Reading a minibinder interface on isoprenyl transferase

The target is isoprenyl transferase from Clostridia: MFFFKKHKISEELDMSNIPQHIGIIMDGNGRWAKKRGLPRSAGHRAGAETLKKIVVYCNKIGVKSITAYAFSTENWNRPQAEVDALMELLYMYLGQVEEQFAGTNVILRVIGDRSALPEKINKAIDYAESYTSKNTGLVLNVALNYGGRDEICRAARLAAKAVETGEIKAEDITEEYMSSLMYTKDVPELDLIIRPSGEVRLSNFLLWQAAYAEFWFDSINWPDFSEKDMERAVLDYQKRNRRFGKV

The starting design is a 65-residue minibinder: MSEEEFKYELKKELDRQNELERKIESGEIKQDEDDNLVWFEDLIALDKIGKKFNVSDEKFISHFK

Backbone model:
Amino acid sequence: MFFFKKHKISEELDMSNIPQHIGIIMDGNGRWAKKRGLPRSAGHRAGAETLKKIVVYCNKIGVKSITAYAFSTENWNRPQAEVDALMELLYMYLGQVEEQFAGTNVILRVIGDRSALPEKINKAIDYAESYTSKNTGLVLNVALNYGGRDEICRAARLAAKAVETGEIKAEDITEEYMSSLMYTKDVPELDLIIRPSGEVRLSNFLLWQAAYAEFWFDSINWPDFSEKDMERAVLDYQKRNRRFGKV
Amino acid sequence: MSEEEFKYELKKELDRQNELERKIESGEIKQDEDDNLVWFEDLIALDKIGKKFNVSDEKFISHFK
């Protein structure tokens, strides 16, 4: 069992109206560390722990998928030594999946552009996904080398190729068709996007998917984000949908 | 391995990383201003300490006061 103690689910939660897919932008790790006189790496380490706690909680309350914005395309523009260190870090984290997720029933998936990743990283991803693929709980999508604009461009190229080869006609490129080309096509529609730490923007996260999602922003830095904070976000989500459901 | 050894190694590494943070703040070392950027080698160093001493993640994080 990981660090989590059992946390009682609030009786105020409407268990029939749980957001099915939640997107999370894990912001504020650096600010959290700076306030404590700690290096930024300590904030990111604490934030990774927060993600594990929140994933376990969301699985317990019936959330079907979380998409977490882990490493954006900006991380590849760093000097080569930093890119090499990132590859080592990814390899280490992927090697820890059995240890970190044992007993949780969580399904791990990696989304984003894997063509730029070394073969050994892609093999490690395949192993980690295979290890968890028999689980039946929450699907955690970890967005690596991901950008929402790039995702849309990728879908546009796939659609153009399908027209070029005669598989479809241009008029068959509908919203449904475009959605079928997104990295998130195999999980429920995105219901809720959460971004703590005071910023009110998407930062290129899930641009296509966000069209009908509810947005929840808060000032708490990610390493301080708790199960109670997630509960507040879900309760706020339910108030918005309960009003529509009554119409 | 003793908890005293773990605390010593962790403090030593955090102090090393904090000296680097001070050099960035003073302008001695140039860094991008995005506060979500982190040096990946620093993350690797923390992970190695946790593994070396076989400390649970909860226990490890408890030292980040």

Every structure here, and every gain, loss or tie in binding, is a computed estimate rather than a measurement.

The binder's Leu46 rests against the target's Ser41, while its last residue, Lys65, only grazes Arg36. Does binding survive L46H+K65D intact? No, it is predicted to weaken greatly. The variant has no reliably modelled position on the target. A polar ring replacing leucine or the reversed charge at the tail could be responsible, and the starting design remains the current lead.

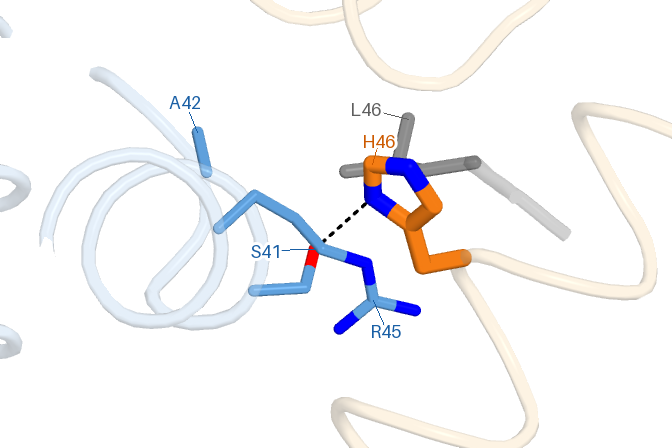
L46H beside target Ser41, Ala42 and Arg45, with the old side chain gray, the new one orange and target residues blue. These views use one predicted model apiece and draw its polar contacts as dashes; a bond that most other predictions lack is treated as absent in the text.

With the binder's Lys65 making so little of target Arg36, does K65Y leave binding intact? Yes, and it improves predicted binding. Tyr65 lies against the target's Trp32 and Arg36 and hydrogen bonds to the backbone of Pro223. An aromatic ring with a polar tip probably suits this spot better than a positive charge beside an arginine. K65Y is carried forward.

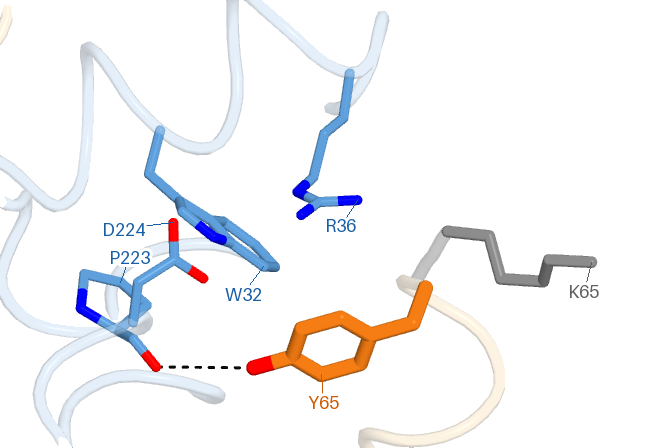
K65Y with target Trp32, Arg36, Pro223 and Asp224.

The binder's Glu41, on its second helix, only brushes target Ala85, whereas Tyr65 has the contacts just described. Is E41F+Y65Q deleterious to binding of the target? Yes, it is predicted to be severely deleterious. No dependable complex emerges. Losing the tail's ring may contribute, as may placing a greasy group at the rim of the interface, but the effects cannot be separated.

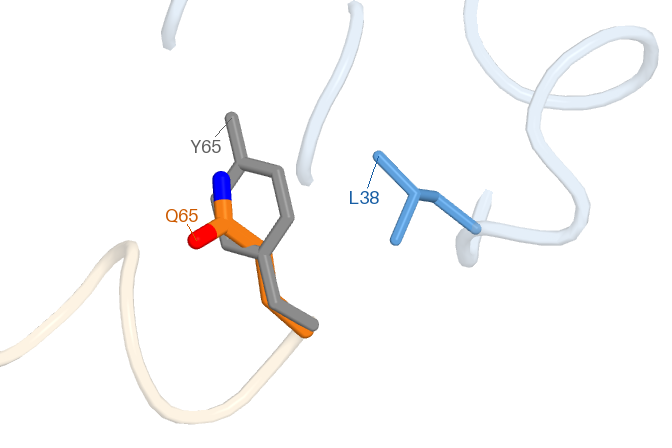
Y65Q near target Leu38, with the earlier binder superimposed.

On the binder's first helix, Gln17 touches target Pro39 and hydrogen bonds to Ser41. On its second, Asn36 hydrogen bonds to target Asp27 and, through its backbone, His44. Is the Q17E+N36L variant predicted to be the better binder here? No, it is predicted to be far worse, and its placement becomes uncertain. Neither new side chain can normally donate a hydrogen bond, which may matter among these polar partners.

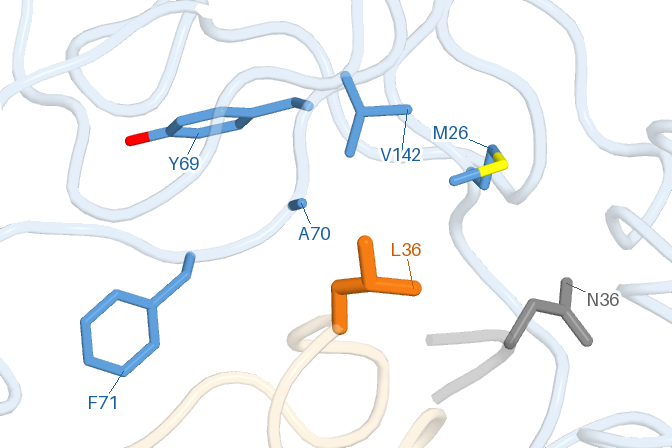
N36L with target Met26, Tyr69, Ala70, Phe71 and Val142, the earlier binder overlaid.

The binder's Phe40 sits among target Phe71, Arg78, Ala85, Leu86 and Leu89, while its Asp47 touches Met92 and hydrogen bonds to Gln96. What is the verdict on F40W+D47Y: tighter, looser, or the same binding? Much looser, by prediction. The model finds no convincing way to seat the variant, perhaps because two enlarged side chains crowd the same face of the helix.

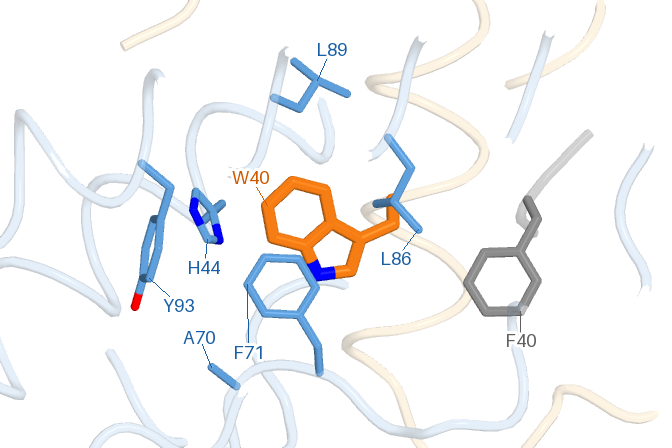
F40W among target His44, Phe71, Leu86, Leu89 and Tyr93, the earlier binder overlaid.

The binder's Val38 meets target Arg40, Ser41 and His44, and its backbone hydrogen bonds to Arg78. Its Leu43 bridges target Ser41 and Leu89. Does binding survive V38T+L43V intact? No, it is expected to weaken. Thr38 holds no lasting contact, although Val43 keeps both of leucine's partners. Added polarity at one position or a shorter, less helix-friendly side chain at the other could explain the loss.

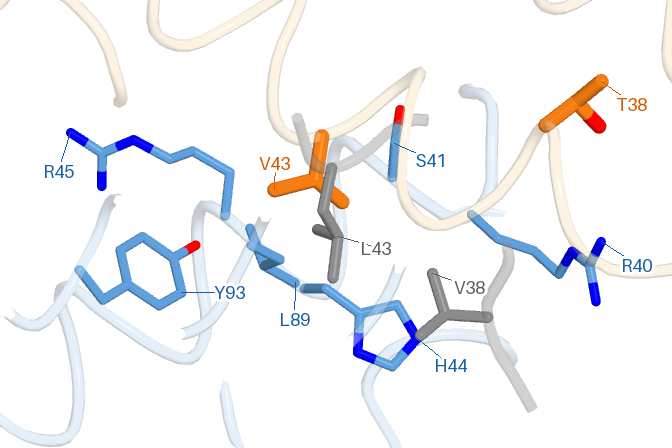
L43V and V38T with target Arg40, Ser41, His44 and Leu89.

The binder's Phe40 still occupies the largely hydrophobic patch around target Leu86 and Leu89. Does F40R leave binding intact? Yes, predicted binding is essentially untouched. The new arginine lies against target Glu88 instead, while the binder's Ile44 loses Leu89 and Met92 and its Lys51 loses Gln96. The contacts do not explain why this costs so little. The current lead keeps phenylalanine.

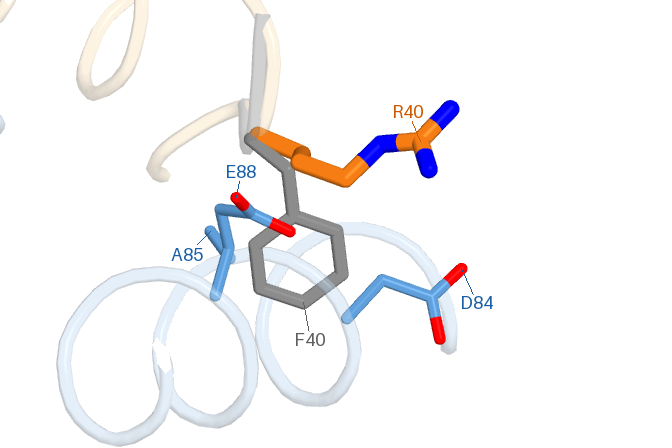
F40R beside target Asp84, Ala85 and Glu88, with the earlier binder superimposed.

Glu33, in a binder loop, has no stable partner on the target, and the binder's bulky Trp39 only skims Arg40 and Glu82. Is E33P+W39L deleterious to binding of the target? No, it is predicted to be highly advantageous. Leu39 settles against target Arg40, Ser41 and His44, and the binder's Leu43 also reaches His44. Removing the large ring may let the helix sit closer, while Pro33, still without a steady contact, may stiffen the loop. Both substitutions enter the current lead, and neither can claim the gain alone.

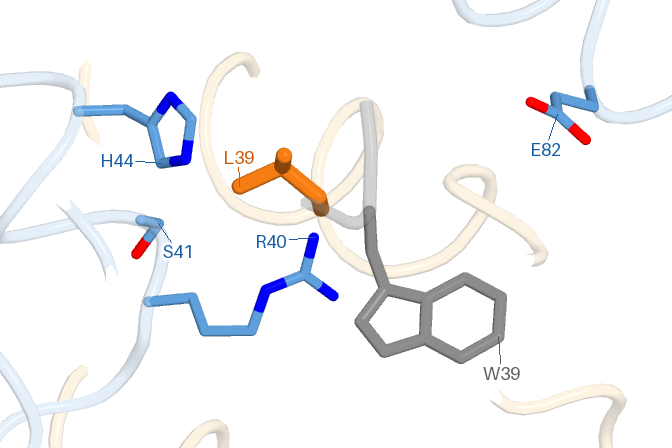
W39L with target Arg40, Ser41, His44 and Glu82.

The binder's Asn18 hydrogen bonds to the backbone of target Gly37 and touches Leu38 and Pro39, while its Leu39 sits on Arg40, Ser41 and His44. Is the N18Q+L39W variant predicted to be the better binder here? No, it is predicted to be much worse. Gln18 retains only target Leu38, and Trp39 reaches Arg40 and His44 but not Ser41. Either larger side chain may spoil the fit, with the longer amide plausibly overshooting its backbone partner.

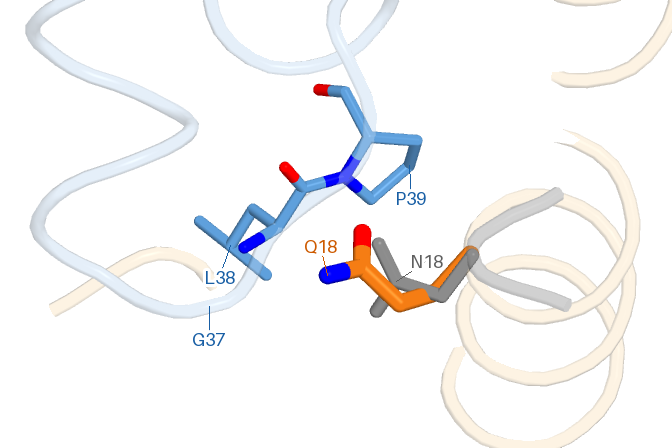
N18Q beside target Gly37, Leu38 and Pro39.

The binder's Leu14 leans on target Pro39, and its Phe40 contacts Phe71, Glu82, Ala85, Leu86 and Leu89. Is binding with L14A+F40L tighter, looser, or the same? It is computed to be far looser, with no trustworthy bound arrangement. Since arginine is tolerated in place of Phe40, suspicion falls on the trimmed Leu14 or on the combination, though neither substitution is tested alone.

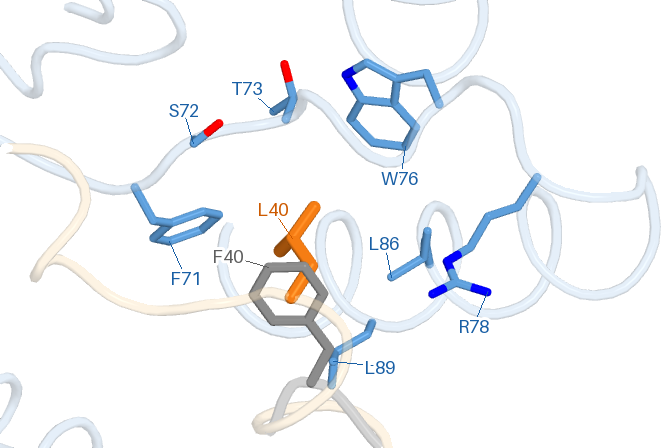
F40L with target Phe71, Trp76, Arg78, Leu86 and Leu89.

The binder's Glu21 touches target Pro39 and Arg40 and hydrogen bonds to the latter's backbone. On its third helix, Phe64 nestles among target Trp32, Leu38, Ala42 and Arg45. Does binding survive E21D+F64Y intact? No, predicted binding falls sharply, and the complex cannot be modelled with confidence. Aspartate may be too short for the backbone bond, and tyrosine brings a hydroxyl into a mostly nonpolar pocket.

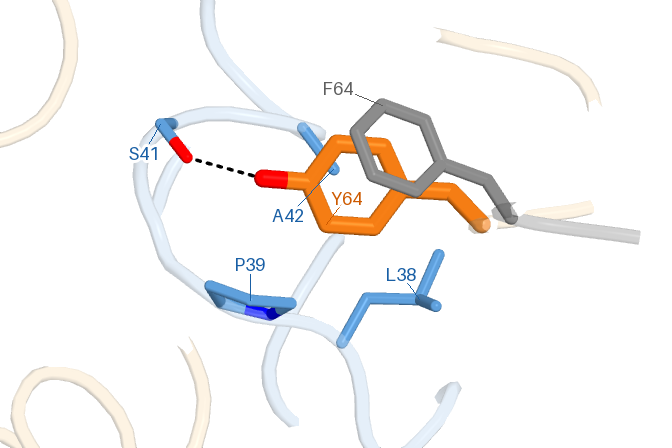
F64Y near target Leu38, Pro39, Ser41 and Ala42, the earlier binder overlaid.

The binder's Ile61 lies along target Arg45, Ala46 and Glu49, and its Tyr65 rests on Trp32 and Arg36. Does I61K+Y65W leave binding intact? No, it impairs predicted binding. Lys61 ends up near the like charge of target Lys53. Trp65 now contacts target Trp32, Leu38, Ala42 and Arg45, and the binder's Phe64 loses the first three. Charge repulsion and competition between neighboring rings for one pocket are both plausible costs.

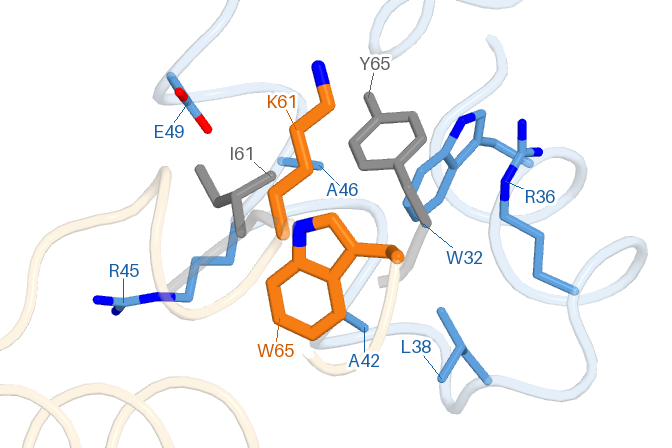
Y65W and I61K with target Trp32, Leu38, Ala42, Arg45, Ala46 and Glu49.

The binder's Asp42 scarcely reaches target Ser41, and its Ile61 remains against Arg45, Ala46 and Glu49. Is D42G+I61V deleterious to binding of the target? No, it is advantageous in the prediction. Gly42 and Val61 keep the same partners, but the binder's Tyr65 trades target Arg36 for Ala46 and Pro223, including a hydrogen bond to the proline's backbone. The smaller residues may allow a shift that seats the tail better. Both join the current lead.

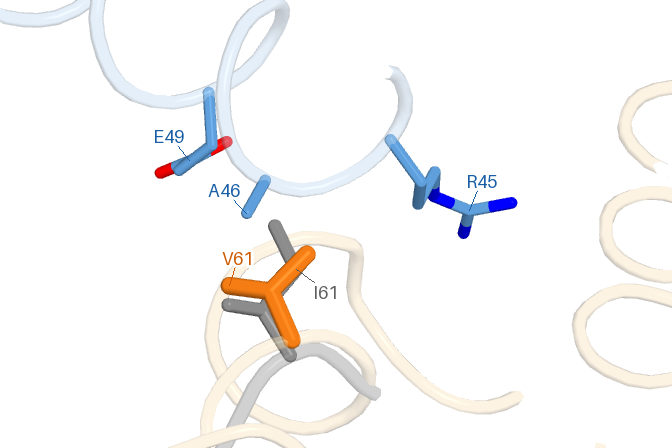
I61V beside target Arg45, Ala46 and Glu49.

The binder's Phe40 now touches target Glu82, Ala85, Leu86 and Leu89, and its Ile44 covers Glu88, Leu89 and Met92. Is the F40Y+I44A variant predicted to be the better binder here? No, it is predicted to be comparable. Tyr40 keeps the old partners and adds target Phe71, Ala44 nearly loses touch, and the binder's Lys51 forms a salt bridge with Glu99. Gains and losses may cancel, and the pair is not adopted.

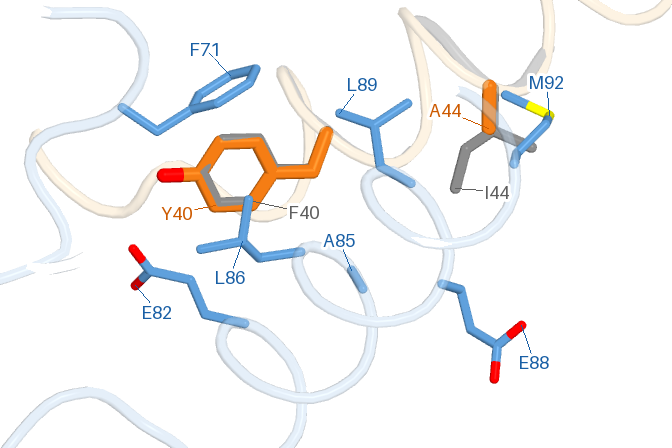
F40Y and I44A with target Phe71, Ala85, Leu86, Glu88, Leu89 and Met92.

The binder's Ile44 still covers target Glu88, Leu89 and Met92, and its Phe64 fills the pocket beside Trp32. What is the verdict on I44H+F64Y: tighter, looser, or the same? Looser, as modelled. His44 on the binder keeps only target Met92. Tyr64 stays in the pocket and hydrogen bonds to the backbone of target Ala42, but loses Arg45. The binder's Val61 also loses Arg45 and Glu49, and its Tyr65 loses Trp32. Accommodating the hydroxyl may disturb these neighbors, although the histidine could share the blame.

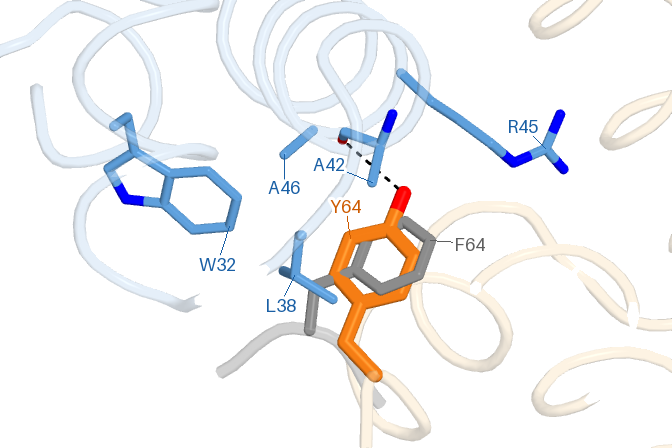
F64Y among target Trp32, Leu38, Ala42, Arg45 and Ala46.

The binder's Glu41 remains at the fringe near target Ala85, while its Tyr65 engages Trp32, Ala46 and Pro223. Does binding survive E41R+Y65K intact? Yes, it is predicted to stay intact. Arg41 only grazes target Ala81 and Ala85, and Lys65 keeps Trp32 but approaches the positive Lys53. Given tyrosine's earlier advantage over lysine, the contacts leave this tie unexplained. The current lead is unchanged.

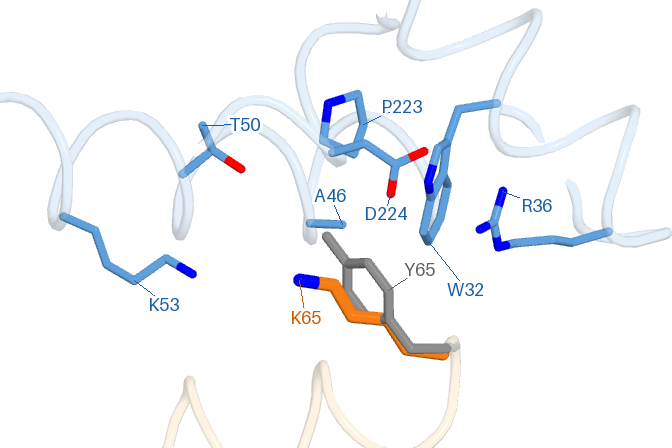
Y65K with target Trp32, Ala46, Lys53 and Pro223.

With the binder's Phe64 tucked among target Trp32, Leu38, Ala42 and Arg45, does F64H leave binding intact? No, it severely impairs predicted binding. His64 finds no consistent contact, the binder's Val61 loses target Arg45, and its Tyr65 lets go of Pro223. This single substitution suggests that the pocket needs a hydrophobic ring, and that a smaller, more polar one cannot anchor the end of the helix.

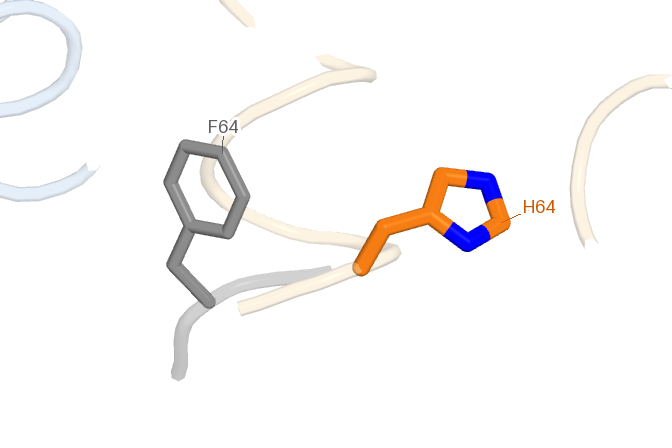
F64H, with the earlier binder superimposed.

The binder's Leu39 sits against target Arg40, Ser41 and His44. Is L39A deleterious to binding of the target? No, it is predicted to be neutral. Ala39 keeps only target Arg40, which gains a salt bridge with the binder's Glu21, while the binder's Tyr65 loses its packing against Ala46 and Pro223. Leucine's extra contacts appear dispensable, so any earlier benefit at this position probably comes from shedding tryptophan's bulk. Leucine is retained.

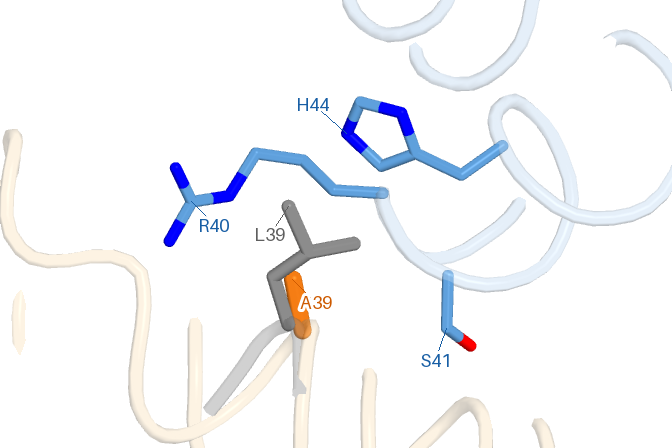
L39A beside target Arg40, Ser41 and His44.

The best design overall carries E33P+W39L+D42G+I61V+K65Y. Its interface is modelled with confidence, and it is predicted to bind far better than the starting design.

Its sequence is: MSEEEFKYELKKELDRQNELERKIESGEIKQDPDDNLVLFEGLIALDKIGKKFNVSDEKFVSHFY

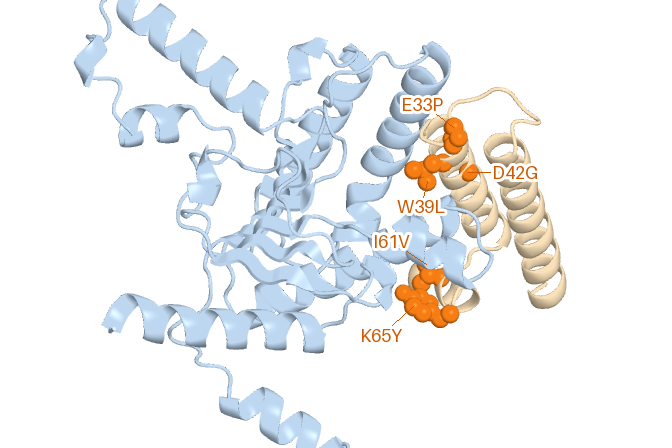
The final complex, with the target pale blue, the binder pale orange and side chains that differ from the start as orange spheres.

The predictions most clearly favor phenylalanine at binder position 64, in the pocket formed by target Trp32, Leu38, Ala42 and Arg45. Histidine there is very costly, and both variants containing tyrosine there fare worse. Nearby, they favor a compact nonpolar residue at binder position 61 and tyrosine at 65, reaching target Trp32 and Pro223, although lysine at 65 ties in one pairing.

On the binder's first helix, the predictions favor keeping Leu14, Gln17, Asn18 and Glu21, which surround target Pro39 with nonpolar packing and hydrogen bonds to its neighbors. Every variant that alters one does far worse, though always alongside a second substitution.

The binder's second helix seems more forgiving. Leucine or alanine serves at position 39, phenylalanine at 40 can give way to arginine or, alongside Ala44, tyrosine, and the best design keeps Leu43, Ile44 and Leu46 against the target's helices. The changes to approach warily are added bulk on this face, polar replacements for packed hydrophobic residues, altered reach in side chains that bond to the target's backbone, and a large neighboring ring that competes with the binder's Phe64 for its pocket.